# A minibinder against LptE, side chain by side chain

We start with a 63-residue minibinder that lays a helix and a strand against its target, the LPS-assembly lipoprotein LptE of Pseudomonadota.

The starting design: QQQRRRLRRRQQMQEMQRQAQQFMQELRQRGPQGRFRLRVRIIDDDGDEEEVYVYVDNRRRRR

The target: MRWTILAVAVMLASACGFHVRGDASLSARMQAPYLATPDRYTPFHAELQRSLQAAGAEPAASPETATAVVRVWADETGRNILSISARNTPQEYEVYYRVEYSVTAGGEEILPRQQLALTREYAYDETAVLAKEHEERDIVQALARDLAALVTRRLAAL

A model of the two together, with the target as the first chain:
């Protein structure tokens, strides 16, 4: 009877934090974050909300019920054409995702406003135009996911 | 008080730098082709700006 209880407790402790989050569980201040953003329909917002929920947070519906406010000041993606072929089509692109955010809890700034910009260069294949459109969308999604994971990891260290 | 704020901010930047470097190293291990840059910039009311650049060139080698 006691042996069985100990085995269950060990399994629960092992499962609770280590394979879901990877690094650390969120502190009490980050259990119910409110995500203040000018645009809730960006890939970054979706990925950040998913990442925080996977880390055990329950995002708050309003700042009044939140344990912390994560304010997103900028949430932007775009591309730059780096070279053009003789047929006047792009040969190389640079895709970027840029976010700016800060965190307050209890009226106190616990993370100052900071900018994260992740940029990837890639080559364009003129013979696969449709595949390139899907590839760019996938790149934007991957950049957003990577930034959301980075932000979540930073929030977990608070 | 001002000294404690600057020390705390420097610690936050060091932690962000460590996380950024780890992230970019993980990106290299995943093996997506391309050149990646991560820029982290802390925007401060005191007029101090600190920036971290982490760079990974994981372009396809001769394969």
């Amino acid at each position: 009877m006691r042996w069985t209880i100990l085995a269950v407790a060990v399994m629960l402790a092992s499962a609770c934090g280590f394979h879901v989050r990877g690094d650390a569980s969120l502190s009490a201040r980050m259990q119910a974050p409110y995500l203040a953003t000018p645009d809730r329909y960006t890939p970054f917002h979706a990925e950040l909300q998913r990442s925080l929920q996977a880390a055990g947070a329950e995002p708050a519906a309003s700042p009044e019920t939140a344990t912390a406010v994560v304010r997103v000041w900028a949430d932007e993606t775009g591309r730059n054409i780096l070279s053009i072929s003789a047929r006047n089509t792009p040969q190389e692109y640079e895709v970027y995702y840029r976010v700016e955010y800060s965190v307050t809890a209890g009226g106190e700034e616990i993370l100052p406003r900071q900018q994260l910009a992740l940029t990837r260069e890639y080559a364009y294949d003129e013979t696969a135009v449709l595949a390139k459109e899907h590839e760019e969308r996938d790149i934007v999604q991957a950049l957003a996911r990577d930034l959301a994971a980075l932000v979540t990891r930073r929030l977990a260290a608070l | 008080q001002q000294q404690r704020r600057r020390l705390r901010r420097r610690q936050q930047m060091q932690e962000m730098q460590r996380q950024a470097q780890q992230f970019m190293q993980e990106l290299r291990q995943r093996g997506p082709q391309g050149r990646f840059r991560l820029r982290v910039r802390i925007i401060d009311d005191d007029g101090d700006e600190e920036e971290v650049y982490v760079y990974v060139d994981n372009r396809r080698r001769r394969r």

Binder residues 35 to 43 pair through their backbone with the target from Glu121 back to Arg113. The binder's helix lies against a target helix carrying Asp146, Leu150, Arg153 and Arg154. Throughout, positions up to 63 are the binder's and higher numbers are the target's.

Every structure and outcome here is computed by a model, and none is measured in an experiment. Each design is made from the best one so far, the template, and compared with it.

## Along the helix and the paired strand

We begin with Gln12Asn + Leu38Phe. Gln12 hydrogen-bonds to the backbone of target Ile110 and touches Pro112, while Leu38 rests against Leu118 and Leu150. Predicted affinity is about the same, so the template stays. Asn12 bonds to Gln114 and Arg154, Phe38 meets Arg120, and the binder shifts, giving up a backbone bond to Glu121. The new contacts seem merely to replace the old.

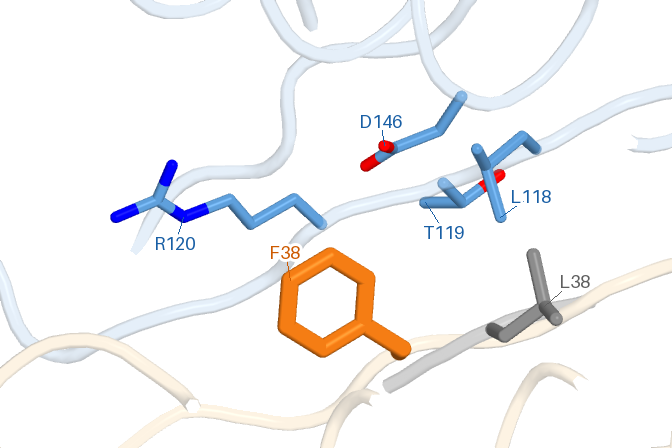
Leu38Phe near target Leu118, Arg120 and Asp146, with the old binder laid onto the new pose, the old side chain gray, the new one orange and target residues blue. These views use one predicted model apiece and draw its polar contacts as dashes; some don't hold up in repeat predictions, and the text doesn't count them.

Next comes Gln19Tyr + Val40Met, where Gln19 lies against target Arg153 and Arg154, and Val40 against Leu116. The pair is computed to be neutral and is set aside. Tyr19 additionally reaches Ala157 and Met40 stays on Leu116, but the added bulk apparently brings no net benefit.

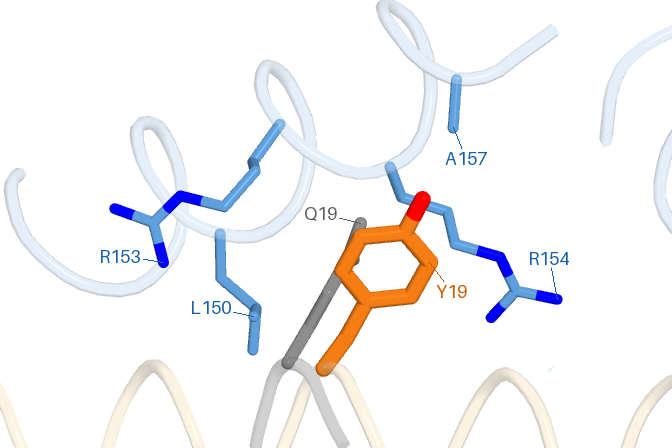
Gln19Tyr beside target Leu150, Arg153, Arg154 and Ala157.

Arg35Thr + Ile42Thr changes both ends of the strand: Arg35 forms a salt bridge with target Glu121, and Ile42 touches Pro112. By the model, this design is about as likely to bind as the template, which stays. Thr35 hydrogen-bonds to Glu121, and Thr42 to Gln114 and the Arg113 backbone, perhaps compensating for what is lost.

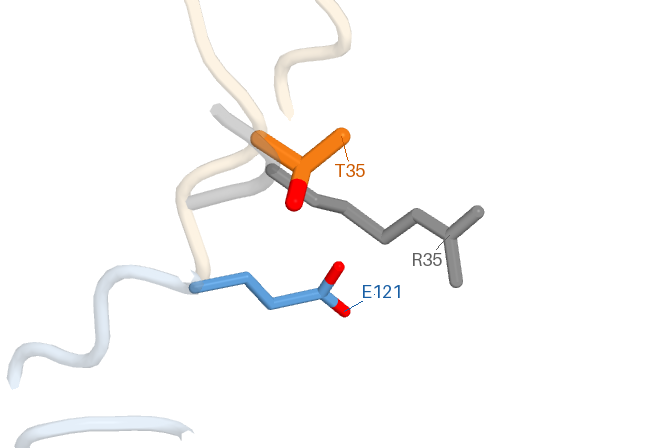
Arg35Thr opposite target Glu121.

Glu26His + Arg35Lys replaces the salt-bridge partners of target Arg153 and Glu121, respectively. Predicted affinity hardly moves, and neither mutation is kept. Lys35, still positive, preserves its bridge. His26 has no steady partner, and binder Arg30 loses its bridge to Asp146, suggesting that these helix charge pairs contribute little.

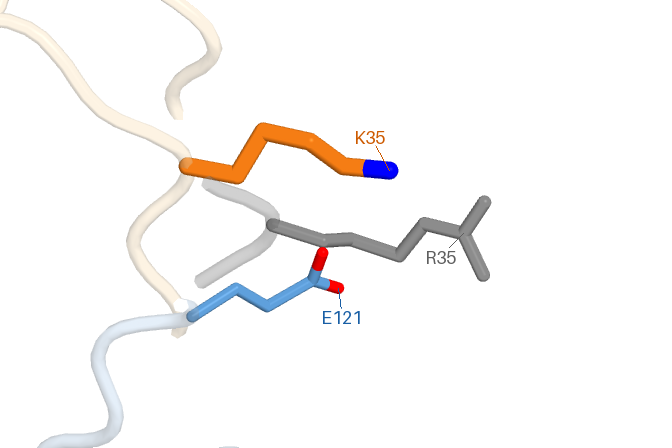
Arg35Lys opposite target Glu121.

Now take Arg30Gln alone, at the helix position that pairs with target Asp146. The mutation is computed to make little difference, so we remain with the starting design. Gln30 makes no lasting contact. Exposed salt bridges often gain little over contact with water, which may be the case here.

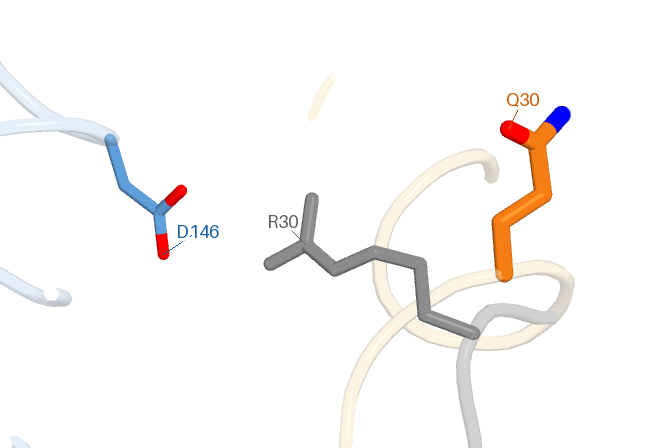
Arg30Gln near target Asp146.

## Around target Pro112, Arg120 and the strand between

In Gln12Ile + Phe36Trp, we replace the glutamine bonded to the target's Ile110 backbone and the ring lying against Arg120. Predicted affinity is higher, and this design becomes the template. Ile12 rests on Pro112, Trp36 stays on Arg120, and binder Gln19 gains a bond to the Arg154 backbone. A nonpolar side chain suits proline, and a broad ring suits arginine's flat, charged end, so either mutation could be responsible.

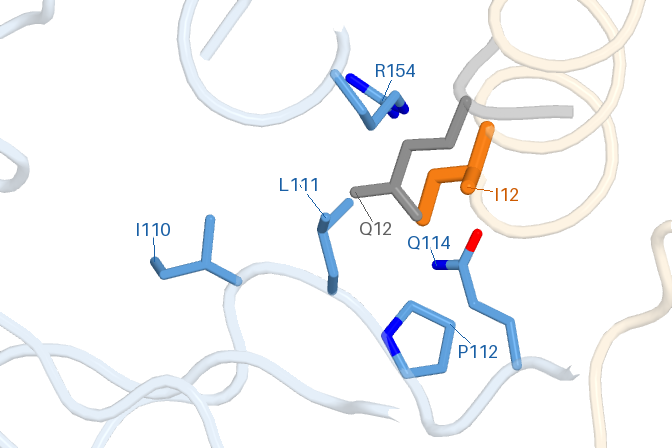
Gln12Ile among target Ile110, Leu111, Pro112, Gln114 and Arg154.

From there we try Arg35Lys + Trp36Phe, changing the residues that face target Glu121 and Arg120. The design is less likely to bind, by the model, and is dropped. Lys35 keeps the backbone pairing but lacks the salt bridge, while Phe36 still touches Arg120. Since Lys35 was tolerated earlier, the smaller ring is a plausible cause, though the missing bridge may also matter.

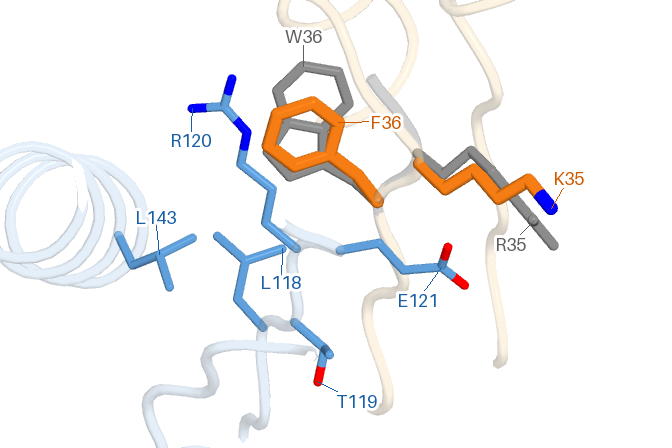
Arg35Lys + Trp36Phe beside target Leu118, Arg120, Glu121 and Leu143.

Val40Leu + Arg41Thr sits farther along the strand. Val40 touches target Leu116, and Arg41 holds Gln115 through both backbone and side chain. This pair is computed to be unfavorable, and the template stands. Leu40 still meets Leu116, but Thr41 retains only the backbone bond, probably because it is too short to lie along Gln115.

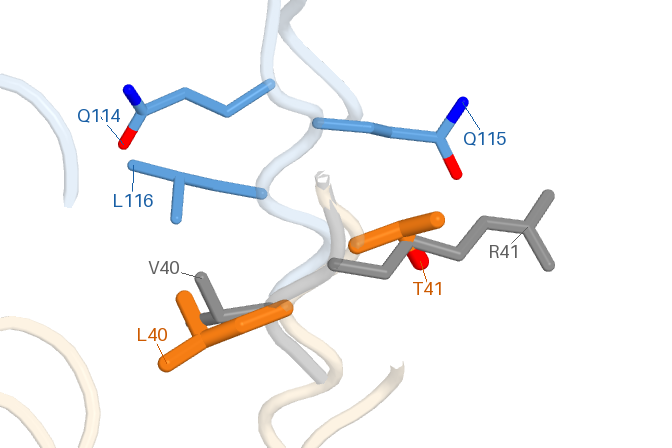
Val40Leu + Arg41Thr across from target Gln114, Gln115 and Leu116.

What about Val40Leu alone, at that same contact with Leu116? Predicted affinity is essentially unchanged, and valine stays. Leucine preserves the nonpolar contact, so the preceding loss points to Arg41Thr. Backbone pairing alone does not seem to account for what Arg41 supplies.

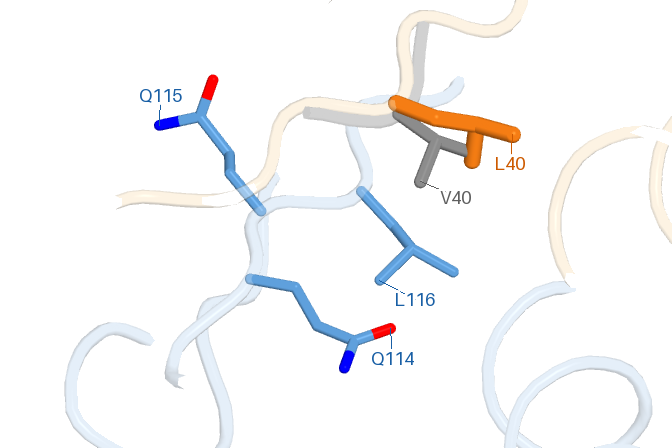
Val40Leu beside target Gln114, Gln115 and Leu116.

Trp36Lys exchanges the ring on target Arg120 for a flexible, positive chain. The model makes this design less likely to bind, so we keep tryptophan. Lys36 still touches Arg120 and even forms a salt bridge with Asp146. That apparently cannot repay losing the ring and placing a positive charge beside arginine.

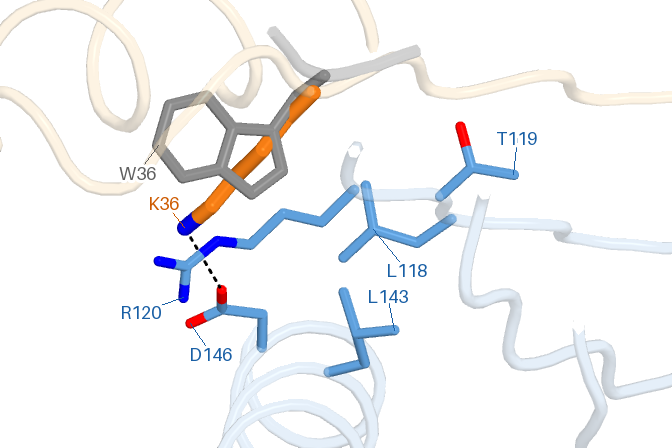
Trp36Lys among target Leu118, Arg120, Leu143 and Asp146.

## The target's helix face and strand edge

On the binder's helix, Glu15Trp replaces a residue lying against target Arg154. Predicted affinity is lower, and the mutation is discarded. Trp15 touches Arg154 and Ala157, but binder Gln19 loses its hold on Arg154. The large ring may displace its neighbor, and it also removes a negative charge near the target's arginines.

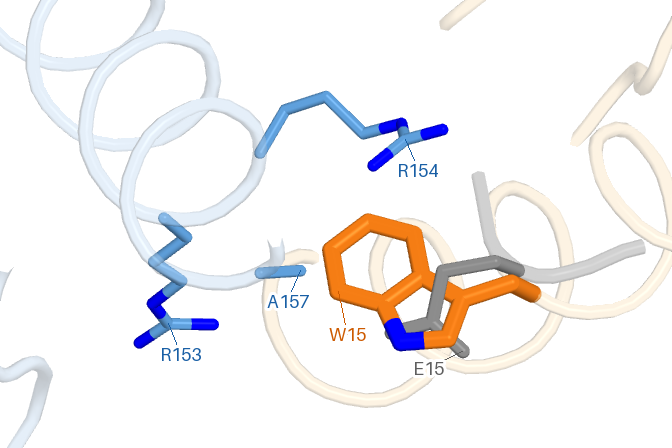
Glu15Trp beside target Arg153, Arg154 and Ala157.

Trp36Tyr puts a different ring against target Arg120. It is computed to be favorable, and Tyr36 enters the template. The partner is still Arg120, so the contacts do not explain the gain. A single ring with a polar hydroxyl may simply fit this charged neighborhood better.

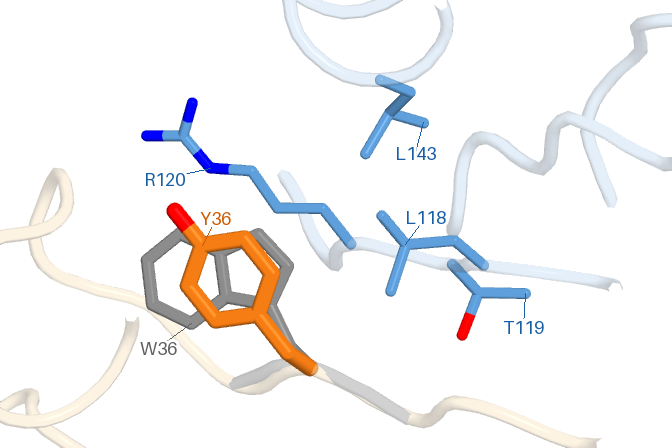
Trp36Tyr with target Leu118, Thr119, Arg120 and Leu143.

Next door, Arg37Tyr replaces a residue that bridges to target Glu94 and pairs with the Thr119 backbone. Binding is about equally likely, by the model, and arginine is retained. Tyr37 keeps the backbone bond, lies over Thr119 and Glu121, and hydrogen-bonds to Glu121, plausibly offsetting the lost salt bridge.

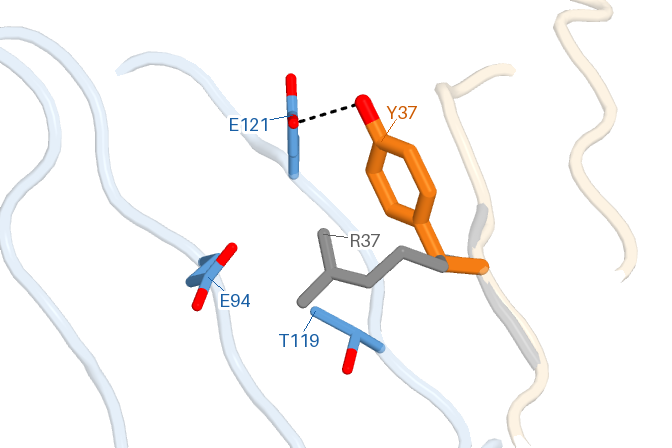
Arg37Tyr near target Glu94, Thr119 and Glu121.

Arg9Phe + Phe23Leu returns us to the helix. Arg9 bridges to target Glu109 and touches Pro112, while Phe23 sits against Asp146 and Leu150. Predicted affinity is higher, and both mutations are carried forward. Phe9 only grazes Pro112, and Leu23 keeps the old partners. Binder Gln19 and Gln22 gain contacts with Arg153, although Ile43 loses its backbone bond to Arg113. The smaller leucine may let the helices settle together, but neither mutation is tested alone.

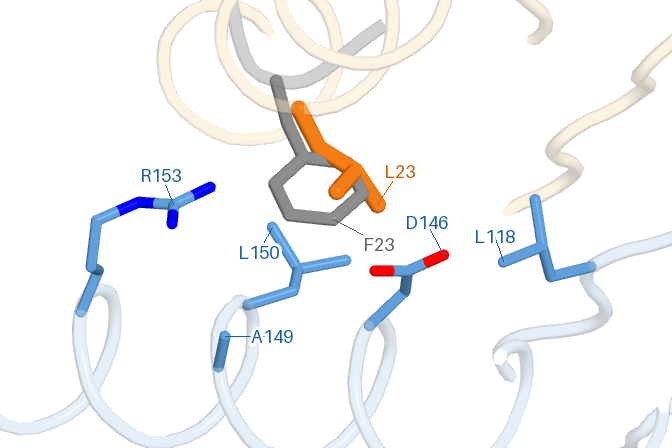
Phe23Leu among target Leu118, Asp146, Leu150 and Arg153.

## The Pro112 loop and the Arg120 patch

Consider Ile42Leu + Asp57Glu. Ile42 nestles against target Pro112 and Gln114, whereas Asp57, on the binder's second strand, has no steady target contact. By the model, this design is far less likely to bind, and the template stays. Leu42 keeps the same partners and Glu57 still has none, while contacts elsewhere are both gained and lost. They do not explain so large a drop from such conservative mutations.

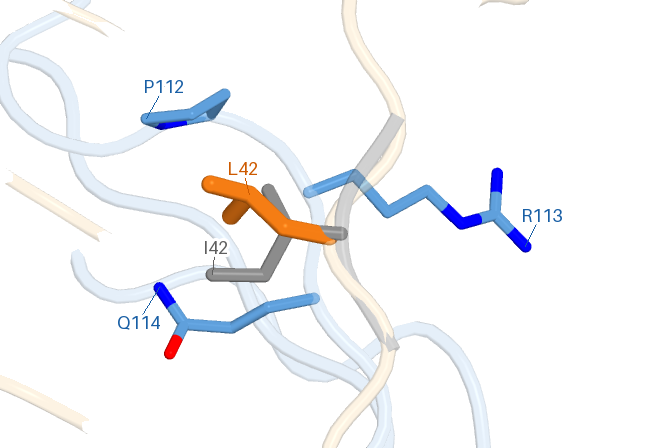
Ile42Leu beside target Pro112, Arg113 and Gln114.

In Arg8Tyr + Tyr36Trp, the old arginine bonds to the target's Ile110 backbone and the old tyrosine rests on Arg120. The combination is computed to be unfavorable and is not kept. Tyr8 instead bonds to Glu109 and touches Pro112, while Trp36 spans Leu118 and Arg120. This design alone cannot tell us which mutation carries the cost.

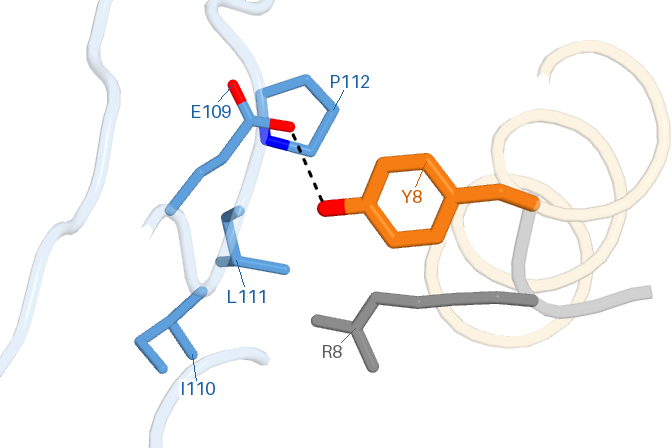
Arg8Tyr near target Glu109, Ile110, Leu111 and Pro112.

Tyr36Trp by itself isolates the ring on target Arg120. Predicted affinity is lower, so tyrosine remains. Trp36 reaches Leu143 as well as Arg120, while binder Arg8 loses its bond to Ile110. Tyrosine now outperforms tryptophan in two backgrounds, suggesting that fit matters more than ring size. This mutation could also account for the preceding loss.

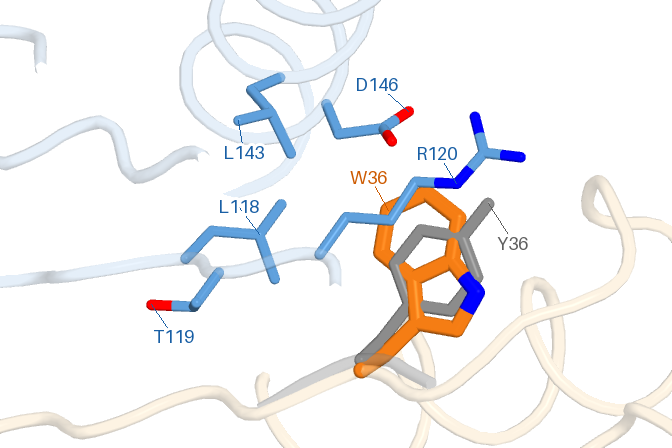
Tyr36Trp among target Leu118, Arg120, Leu143 and Asp146.

Tyr36Gln + Ile43Phe changes that same Arg120 partner along with an isoleucine that only brushes target Pro112 and Arg113. Predicted affinity is much lower, and the template is unchanged. Gln36 hydrogen-bonds to Arg120, and Phe43 lies against Arg113 and Gln114 with the backbone bond restored. Elsewhere, binder Gln33 loses its bond to Arg120 and Arg37 its bridge to Glu121. A cost from removing the ring would agree with Trp36Lys, but Phe43 may share the blame.

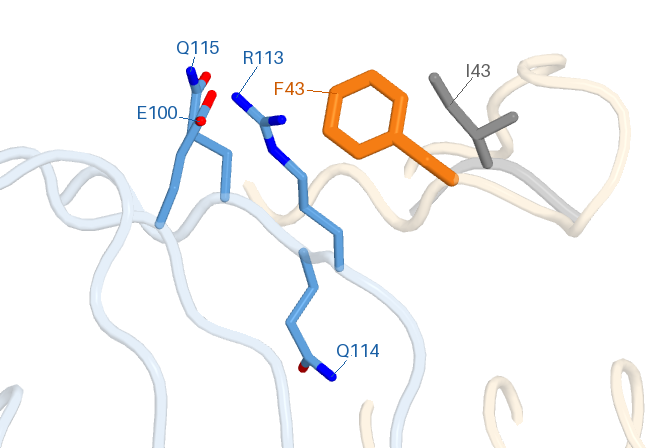
Ile43Phe beside target Glu100, Arg113, Gln114 and Gln115.

## The whole interface

The best design is the template produced by Arg9Phe + Phe23Leu. Relative to the start it carries Arg9Phe + Gln12Ile + Phe23Leu + Phe36Tyr, its predicted affinity is far higher, and the model is confident in its interface.

Its sequence: QQQRRRLRFRQIMQEMQRQAQQLMQELRQRGPQGRYRLRVRIIDDDGDEEEVYVYVDNRRRRR

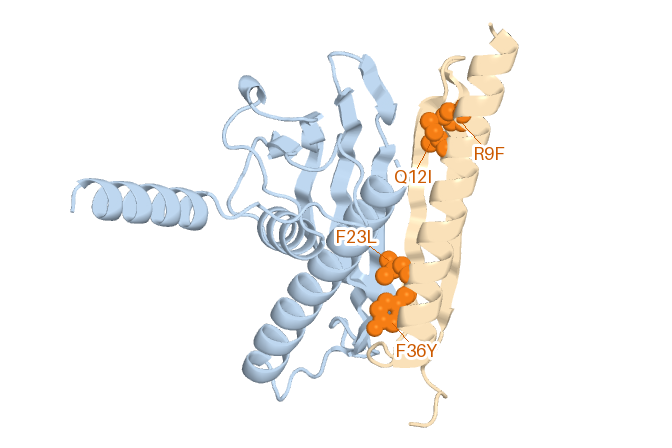
The final complex, with the target pale blue, the binder pale orange and side chains that differ from the start as orange spheres.

So what does LptE want from a binder? The predictions favor a strand paired with target Gln115, Ala117, Thr119 and Glu121. The clearest side-chain preference is an aromatic ring at binder position 36 against Arg120, with tyrosine the best of those tried. Leu38 and Val40 cover the target's leucines, with some room for larger nonpolar residues at 40, and the long Arg41 appears useful beside Gln115.

On the helix, the favored design has nonpolar Ile12 against target Leu111 and Pro112, Leu23 against Leu150, and polar Glu15, Gln19 and Gln22 around Arg153 and Arg154. Ile12, Leu23 and Phe9 each arrive with another mutation, so their individual worth is uncertain. Salt bridges from positions 26, 30 and 37 look replaceable.

The predictions argue against lysine at 36, tryptophan at 15 and probably threonine at 41, and strongly against the pairs Ile42Leu + Asp57Glu and Tyr36Gln + Ile43Phe. They favor keeping tyrosine on Arg120 and the strand pairing around it over collecting extra contacts.